The target was a polyketide cyclase/dehydrase from Halobacteria.

Target sequence: MSDRSEGPSGPLDVPTLEVLARRGSSHPLVAAWAFRPDSISPRVLELELDRTQYPGTVASVRVDVRWFTGGDYTVHYLESRETGAWQCRWDRHPKPDAPREHFHPPPDAAPTVEPSPLDGTHHLEVLFGALEWIGERVAELHDA

Starting minibinder: QRSIYAAMEAIARFMFETEGVSTSEFYLFLSLVEELADPEDGDEDDEEEEELAEAFFRILERALRRRRRRRQ

This is the structural model for those sequences.
């Protein structure tokens, strides 16, 4: 009997995370990257974004990526601010009463999901789609 | 020898310089070309090359459609 069909399926896709680290770091918003807990046992790709591109003061800005061999993923965007966290998450995994690809909207990565705004299924498309969304967020912050 | 990949990069650069794609789309194009151009020996899998190429051209097609819509 298969386990729950909620959540990502399959083992972590370490080769895909390595591609995402190598190519994602070329994006101008990305300042650095690291694997957690470490490069020997990579479970999460952390992309540190460039705070200097944000207006005002943020303590940190990052994207955390998990990718699984079945194509499921979580891409979590977090702004850590003095006033608290501002965050959202793009997911692909089975979820009752929701599309497999769904979005937990800001500011709290709300448990009530929306259809994912990301287009495409290839892991580079997903990451750069999220980075494009984030770039639009940054532009909106400057216009406010 | 990789003149096809050089042509794909030139297309991506042209689209970026003419404002046909966003910054993120440009770096996505470059990333796809670089993955296609890297001679990774463990990548005998034609399916991966097809996926990369299909992603490139799918994204290019979307950018060209946006460009045409600006003509009225």
């Amino acid at each position: 009997m298969s386990d729950r069909s909620e959540g990502p399926s399959g083992p972590l896709d370490v080769p895909t995370l390595e591609v995402l680290a190598r190519r994602g770091s070329s994006h101008p918003l990305v300042a650095a990257w690291a694997f957690r807990p470490d490069s020997i046992s990579p479970r999460v790709l952390e992309l540190e974004l460039d705070r200097t591109q944000y207006p005002g003061t943020v303590a940190s800005v990052r994207v955390d990526v998990r990718w699984f061999t079945g194509g499921d993923y979580t891409v979590h965007y977090l702004e850590s601010r003095e006033t608290g966290a501002w965050q959202c998450r793009w997911d692909r995994h089975p979820k009752p009463d929701a599309p497999r690809e769904h979005f937990h909207p800001p500011p709290d990565a709300a448990p009530t999901v929306e259809p994912s705004p990301l287009d495409g299924t290839h892991h580079l498309e997903v990451l750069f789609g999220a980075l494009e969304w984030i770039g639009e967020r940054v532009a909106e912050l400057h216009d406010a | 020898q990789r003149s096809i990949y050089a042509a794909m990069e030139a297309i991506a650069r042209f689209m970026f310089e003419t404002e046909g794609v966003s910054t993120s789309e440009f770096y996505l194009f470059l990333s796809l070309v670089e993955e296609l151009a890297d001679p990774e020996d463990g990548d005998e899998d034609d399916e991966e090359e097809e996926e990369l190429a299909e992603a490139f051209f799918r994204i290019l097609e979307r950018a060209l459609r946006r460009r045409r819509r600006r003509r009225q």

All structures and binding outcomes described here were computed, and none was measured.

## Mutant 1: Tyr27Arg

Tyr27Arg made the binder rank far lower than the starting design. Tyr27, in the binder's second helix, had rested against the target's Pro28 and Phe128. The mutant could not be placed reliably, suggesting that a flexible, charged side chain was a poor substitute for a ring on this nonpolar patch.

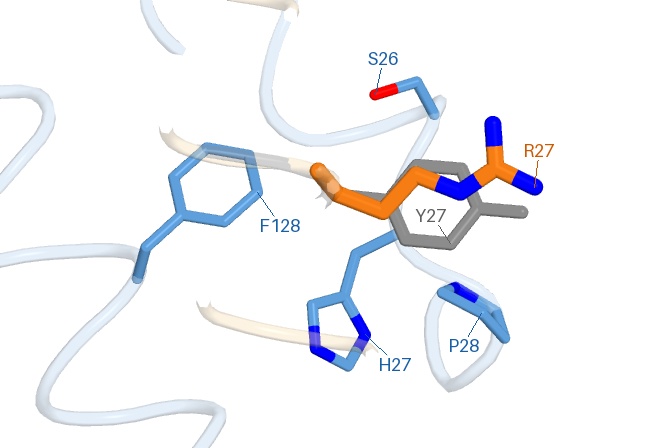
Tyr27Arg near target Pro28 and Phe128, with the old side chain gray, the new one orange and target residues blue. Dashes in these pictures mark polar contacts in a single prediction; the description keeps to bonds found in a majority of the models.

## Mutant 2: Ser24Lys/Glu34Phe/Arg58Glu

Ser24Lys/Glu34Phe/Arg58Glu was a much poorer predicted binder. Originally, Ser24 hydrogen-bonded to target His27 and the backbone of Glu132, while Glu34 and Arg58 formed salt bridges with target Arg23 and Glu125, respectively. No dependable complex emerged. Lost polar contacts or repulsion between Glu58 and Glu125 could have contributed, but no replacement could be singled out.

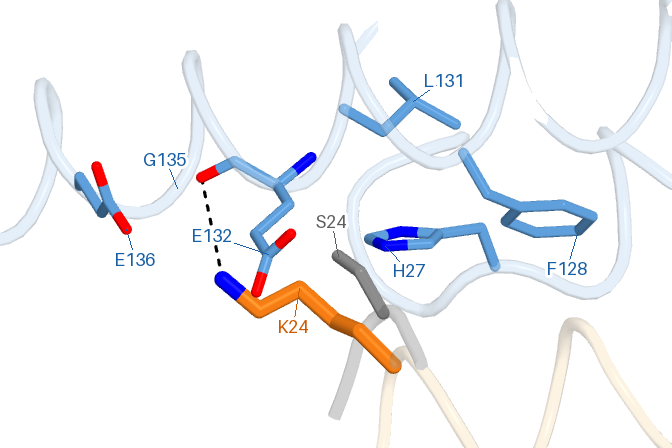
Ser24Lys near target His27, Phe128 and Glu132.

## Mutant 3: Ser31Gln

With Ser31Gln, the modelled interaction got weaker. The small serine in helix 2 had fitted against target Arg23 and Phe128. Glutamine left the binding geometry uncertain, perhaps because it needed more room.

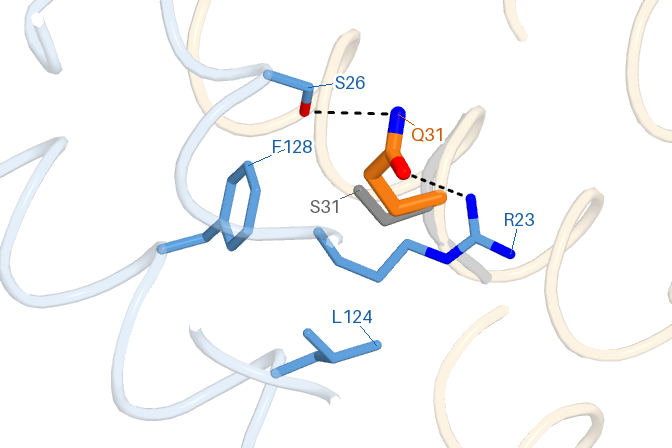
Ser31Gln beside target Arg23, Leu124 and Phe128.

## Mutant 4: Glu35Thr

Glu35Thr was expected to be a weaker binder. Glu35, in helix 2, had touched target Val19 and formed salt bridges with Arg22 and Arg23. The mutant's placement was unresolved, but a short, neutral threonine would be unable to preserve that charge pairing.

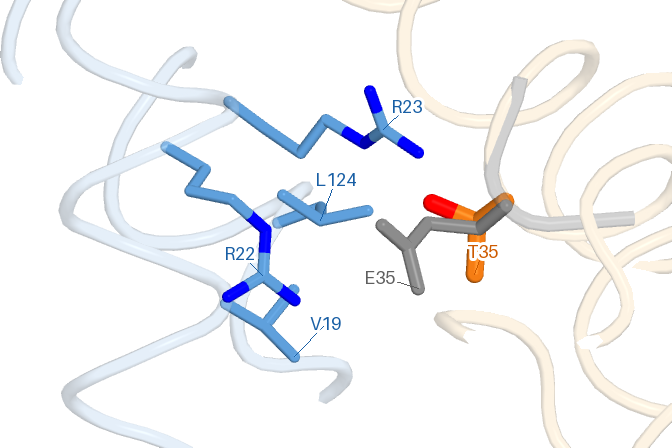
Glu35Thr with target Val19, Arg22 and Arg23.

## Mutant 5: Leu28Tyr

Leu28Tyr was less likely to bind, by the model. Leu28 had projected from helix 2 against target Leu124, Glu125 and Phe128. Tyrosine gave no convincing arrangement, possibly because its larger, rigid ring did not fit there.

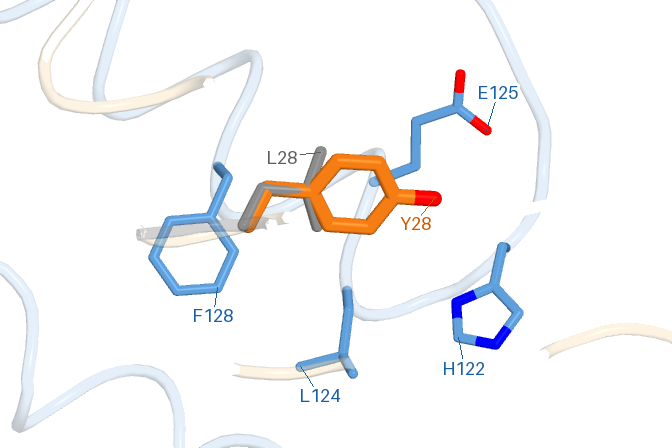
Leu28Tyr among target Leu124, Glu125 and Phe128.

## Mutant 6: Tyr27His

The Tyr27His mutant ranked lower, so the starting sequence remained the working design. Histidine's contacts could not be assigned with confidence. Its smaller, more polar ring probably covered target Pro28 and Phe128 less well than tyrosine had, although the penalty was milder than with arginine.

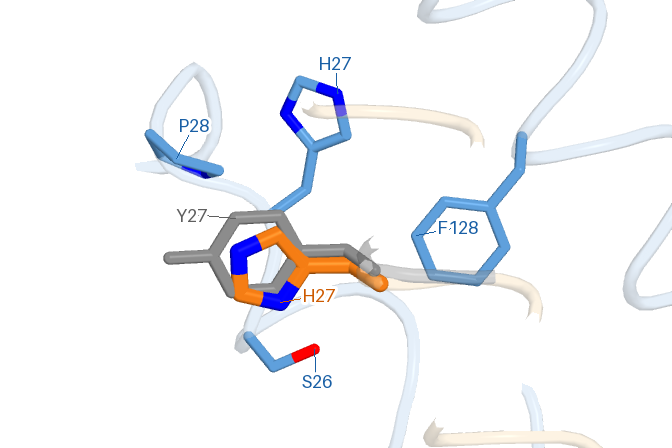
Tyr27His beside target Pro28 and Phe128.

## Mutant 7: Asp38Glu

Asp38Glu strengthened the modelled interaction and entered the working design. Both acids at this binder loop position formed a salt bridge with target Arg23, so the contacts alone did not explain the gain. Glutamate's extra methylene may have let the charges meet more comfortably.

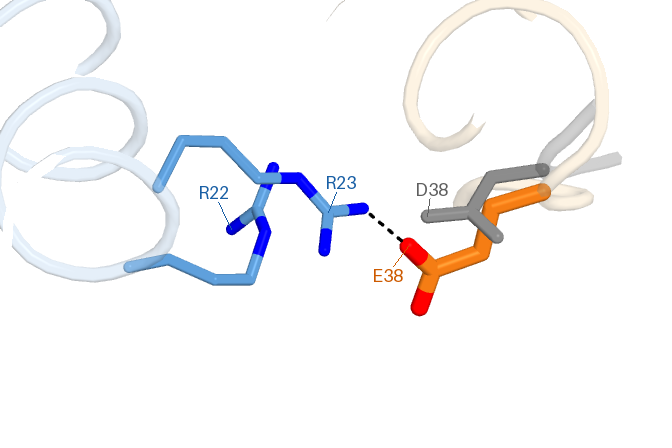
Asp38Glu near target Arg22 and Arg23.

## Mutant 8: Thr23Val/Ser24Lys/Leu52Ser

Thr23Val/Ser24Lys/Leu52Ser ranked far below the new working design. Thr23 had lain against target Pro28, Ser24 had hydrogen-bonded to His27 and Glu132, and Leu52 in helix 3 had only grazed His122 and Leu124. No trustworthy complex was obtained. Ser24Lys, shared with mutant 2, was a plausible cause but was not tested alone.

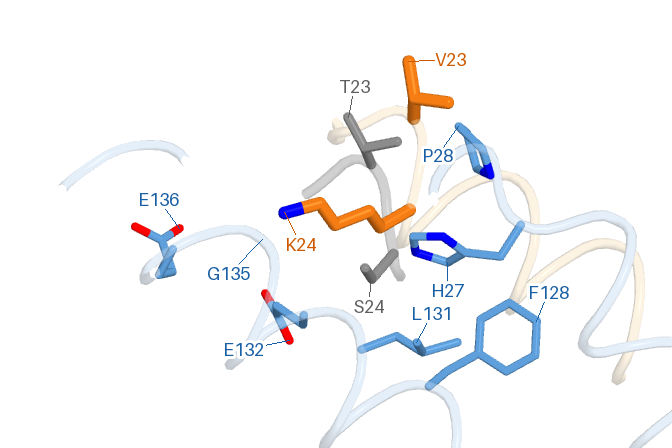
Thr23Val/Ser24Lys near target His27, Pro28 and Glu132.

## Mutant 9: Ala55Ile

Ala55Ile gave a better predicted binder and was carried forward. Alanine in helix 3 had touched target Glu125, whereas isoleucine also reached His122. Binder Leu52 settled against His122 too, although Leu32 lost contact with target Leu124. The larger hydrophobic side chain probably filled space that alanine had left open.

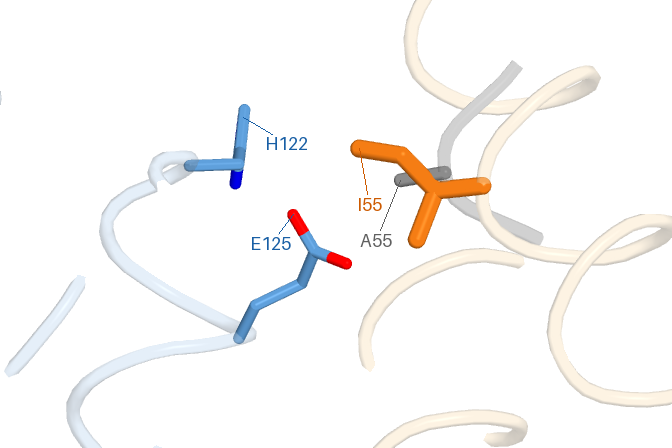
Ala55Ile with target His122 and Glu125.

## Mutant 10: Ser24Thr

The modelled interaction became much weaker with Ser24Thr. At this helix 2 position, threonine kept the hydrogen bond to target His27 and still bonded to Glu132, but no longer through its backbone. It also pressed against His27 and Phe128, while binder Leu28 lost contact with target Glu125. The added methyl group may have nudged the helix out of its preferred position.

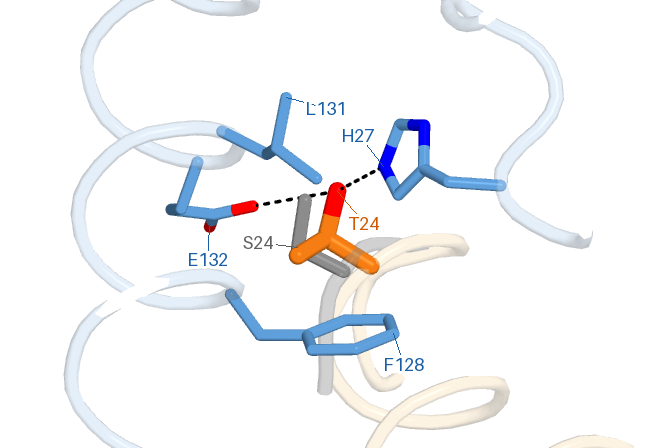
Ser24Thr among target His27, Phe128 and Glu132.

## Mutant 11: Glu35Thr

Glu35Thr, now in a binder carrying Glu38 and Ile55, ranked lower. A hydrogen bond to target Arg23 replaced the salt bridges to Arg22 and Arg23 and the contact with Val19. Binder Glu34 also stopped packing against Arg23. A neutral hydroxyl apparently could not compensate for the missing charge and reach.

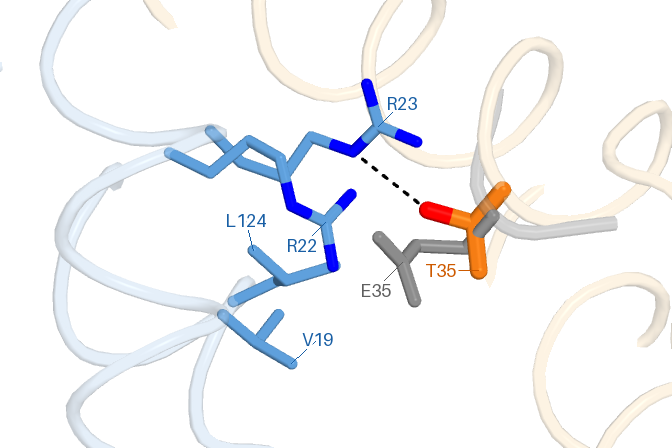
Glu35Thr beside target Val19, Arg22 and Arg23.

## Mutant 12: Glu34Asp/Glu51Arg/Leu52Met

Glu34Asp/Glu51Arg/Leu52Met was expected to be a stronger binder and became the working design. Asp34 preserved the packing and salt bridge with target Arg23. In helix 3, Arg51 and Met52 lay against target His122 as their predecessors had. New hydrogen bonds joined Arg51 to target Thr121 and binder Glu48 to His122. These may have supplied the gain, though this mutant alone could not separate the replacements.

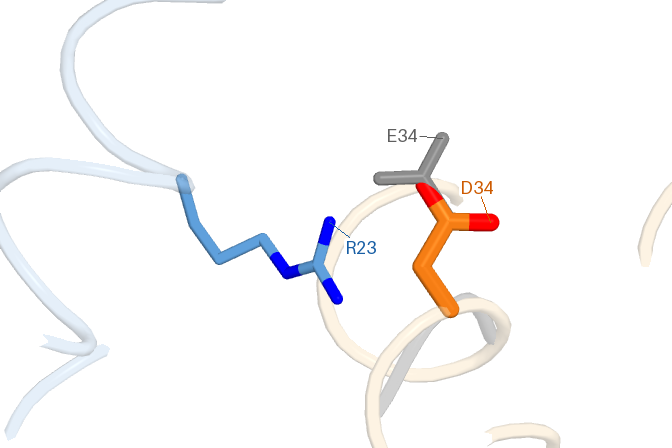
Glu34Asp next to target Arg23.

## Mutant 13: Ser24Thr/Glu35Thr/Asp41Glu

By the model, Ser24Thr/Glu35Thr/Asp41Glu was far less likely to bind, and its position on the target was uncertain. Asp41, in a binder loop, had made no lasting target contact. Disturbing Ser24's hydrogen bonds and Glu35's salt bridges was the likelier cause, since each threonine replacement had already ranked lower alone.

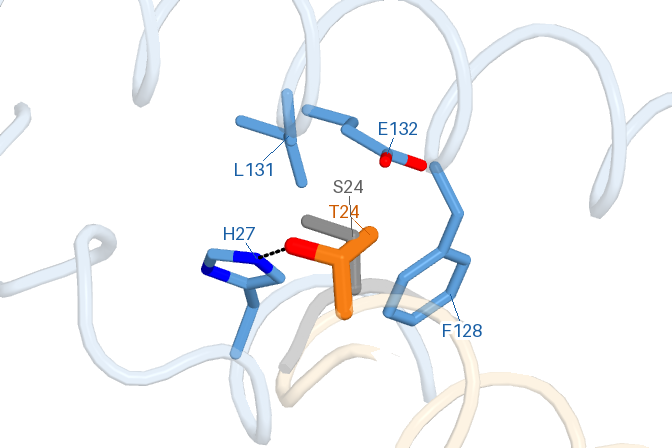
Ser24Thr near target His27, Phe128 and Glu132.

## Mutant 14: Asp34Glu

The reversion Asp34Glu ranked about the same, and the working design kept Asp34. Either acid lay against target Arg23 and formed a salt bridge with it. This suggested that the gain in mutant 12 came from Glu51Arg, Leu52Met or both.

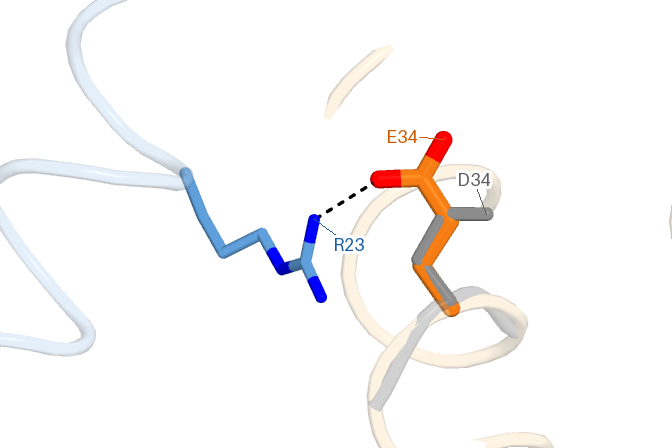
Asp34Glu next to target Arg23.

## Mutant 15: Ser24Thr

Ser24Thr alone, on the updated working design, was a poorer predicted binder. Threonine again lost the hydrogen bond to the backbone of target Glu132 while gaining packing against His27 and Phe128, and binder Leu28 again parted from target Glu125. The added contacts probably reflected crowding.

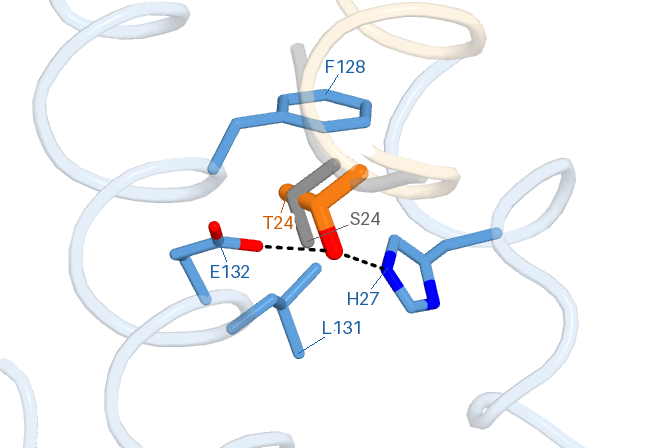
Ser24Thr with target His27, Phe128, Leu131 and Glu132.

## Mutant 16: Leu28Phe

Leu28Phe greatly weakened the modelled interaction. Leucine had nestled against target Leu124, Glu125 and Phe128, but phenylalanine yielded no reliable arrangement. Because tyrosine had also ranked lower, the ring's bulk and shape seemed a likelier obstacle than tyrosine's hydroxyl.

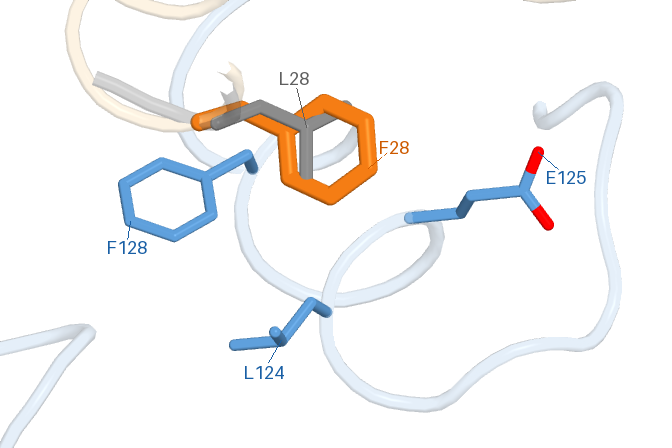
Leu28Phe among target Leu124, Glu125 and Phe128.

## Mutant 17: Glu35Thr

On this working design, Glu35Thr ranked far lower. Threonine again offered only a hydrogen bond to target Arg23, giving up the Val19 contact and the salt bridges to Arg22 and Arg23. The contacts did not clearly explain why the penalty was larger this time.

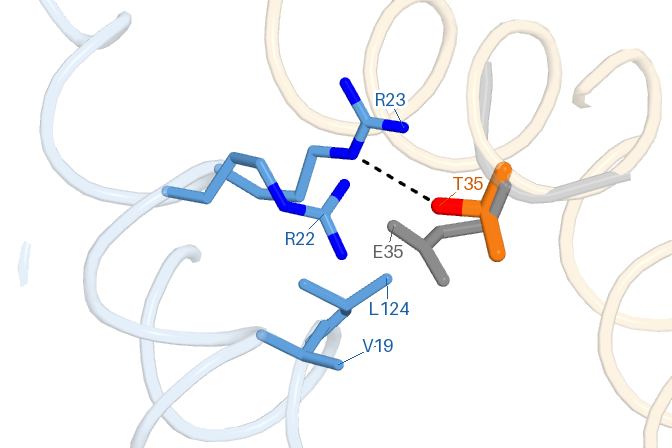
Glu35Thr near target Val19, Arg22 and Arg23.

## What the predictions favored

The best design was mutant 12, which carried Glu34Asp/Asp38Glu/Glu51Arg/Leu52Met/Ala55Ile. It ranked far higher than the start, and its interface was predicted with confidence.

Final sequence: QRSIYAAMEAIARFMFETEGVSTSEFYLFLSLVDELAEPEDGDEDDEEEERMAEIFFRILERALRRRRRRRQ

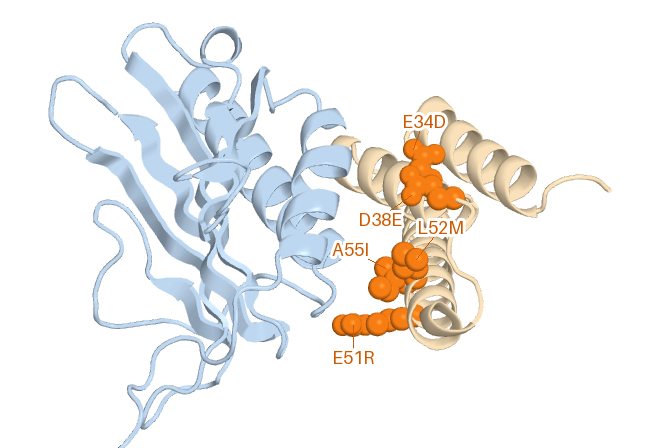
The final complex, with the target pale blue, the binder pale orange and side chains that differ from the start as orange spheres.

The predictions favored a close fit along binder helix 2: a small Ser24 hydrogen-bonding to target His27 and the Glu132 backbone, an aromatic Tyr27 over Pro28 and Phe128, and an aliphatic Leu28 and compact Ser31 against Leu124 and Phe128. Target Arg22 and Arg23 were best met by acids, with glutamate at binder positions 35 and 38 and either acid at 34.

On helix 3, the model preferred the larger, hydrophobic Ile55 against target His122 and Glu125, along with the Arg51/Met52 pair near Thr121 and His122. Binder Arg58 and Arg62 formed salt bridges with target Glu125 and Asp119, though neither was varied alone. The changes to avoid, according to the predictions, were extra bulk at binder positions 24 and 31, arginine or histidine at 27, aromatic rings at 28, and loss of the long acidic side chain at 35.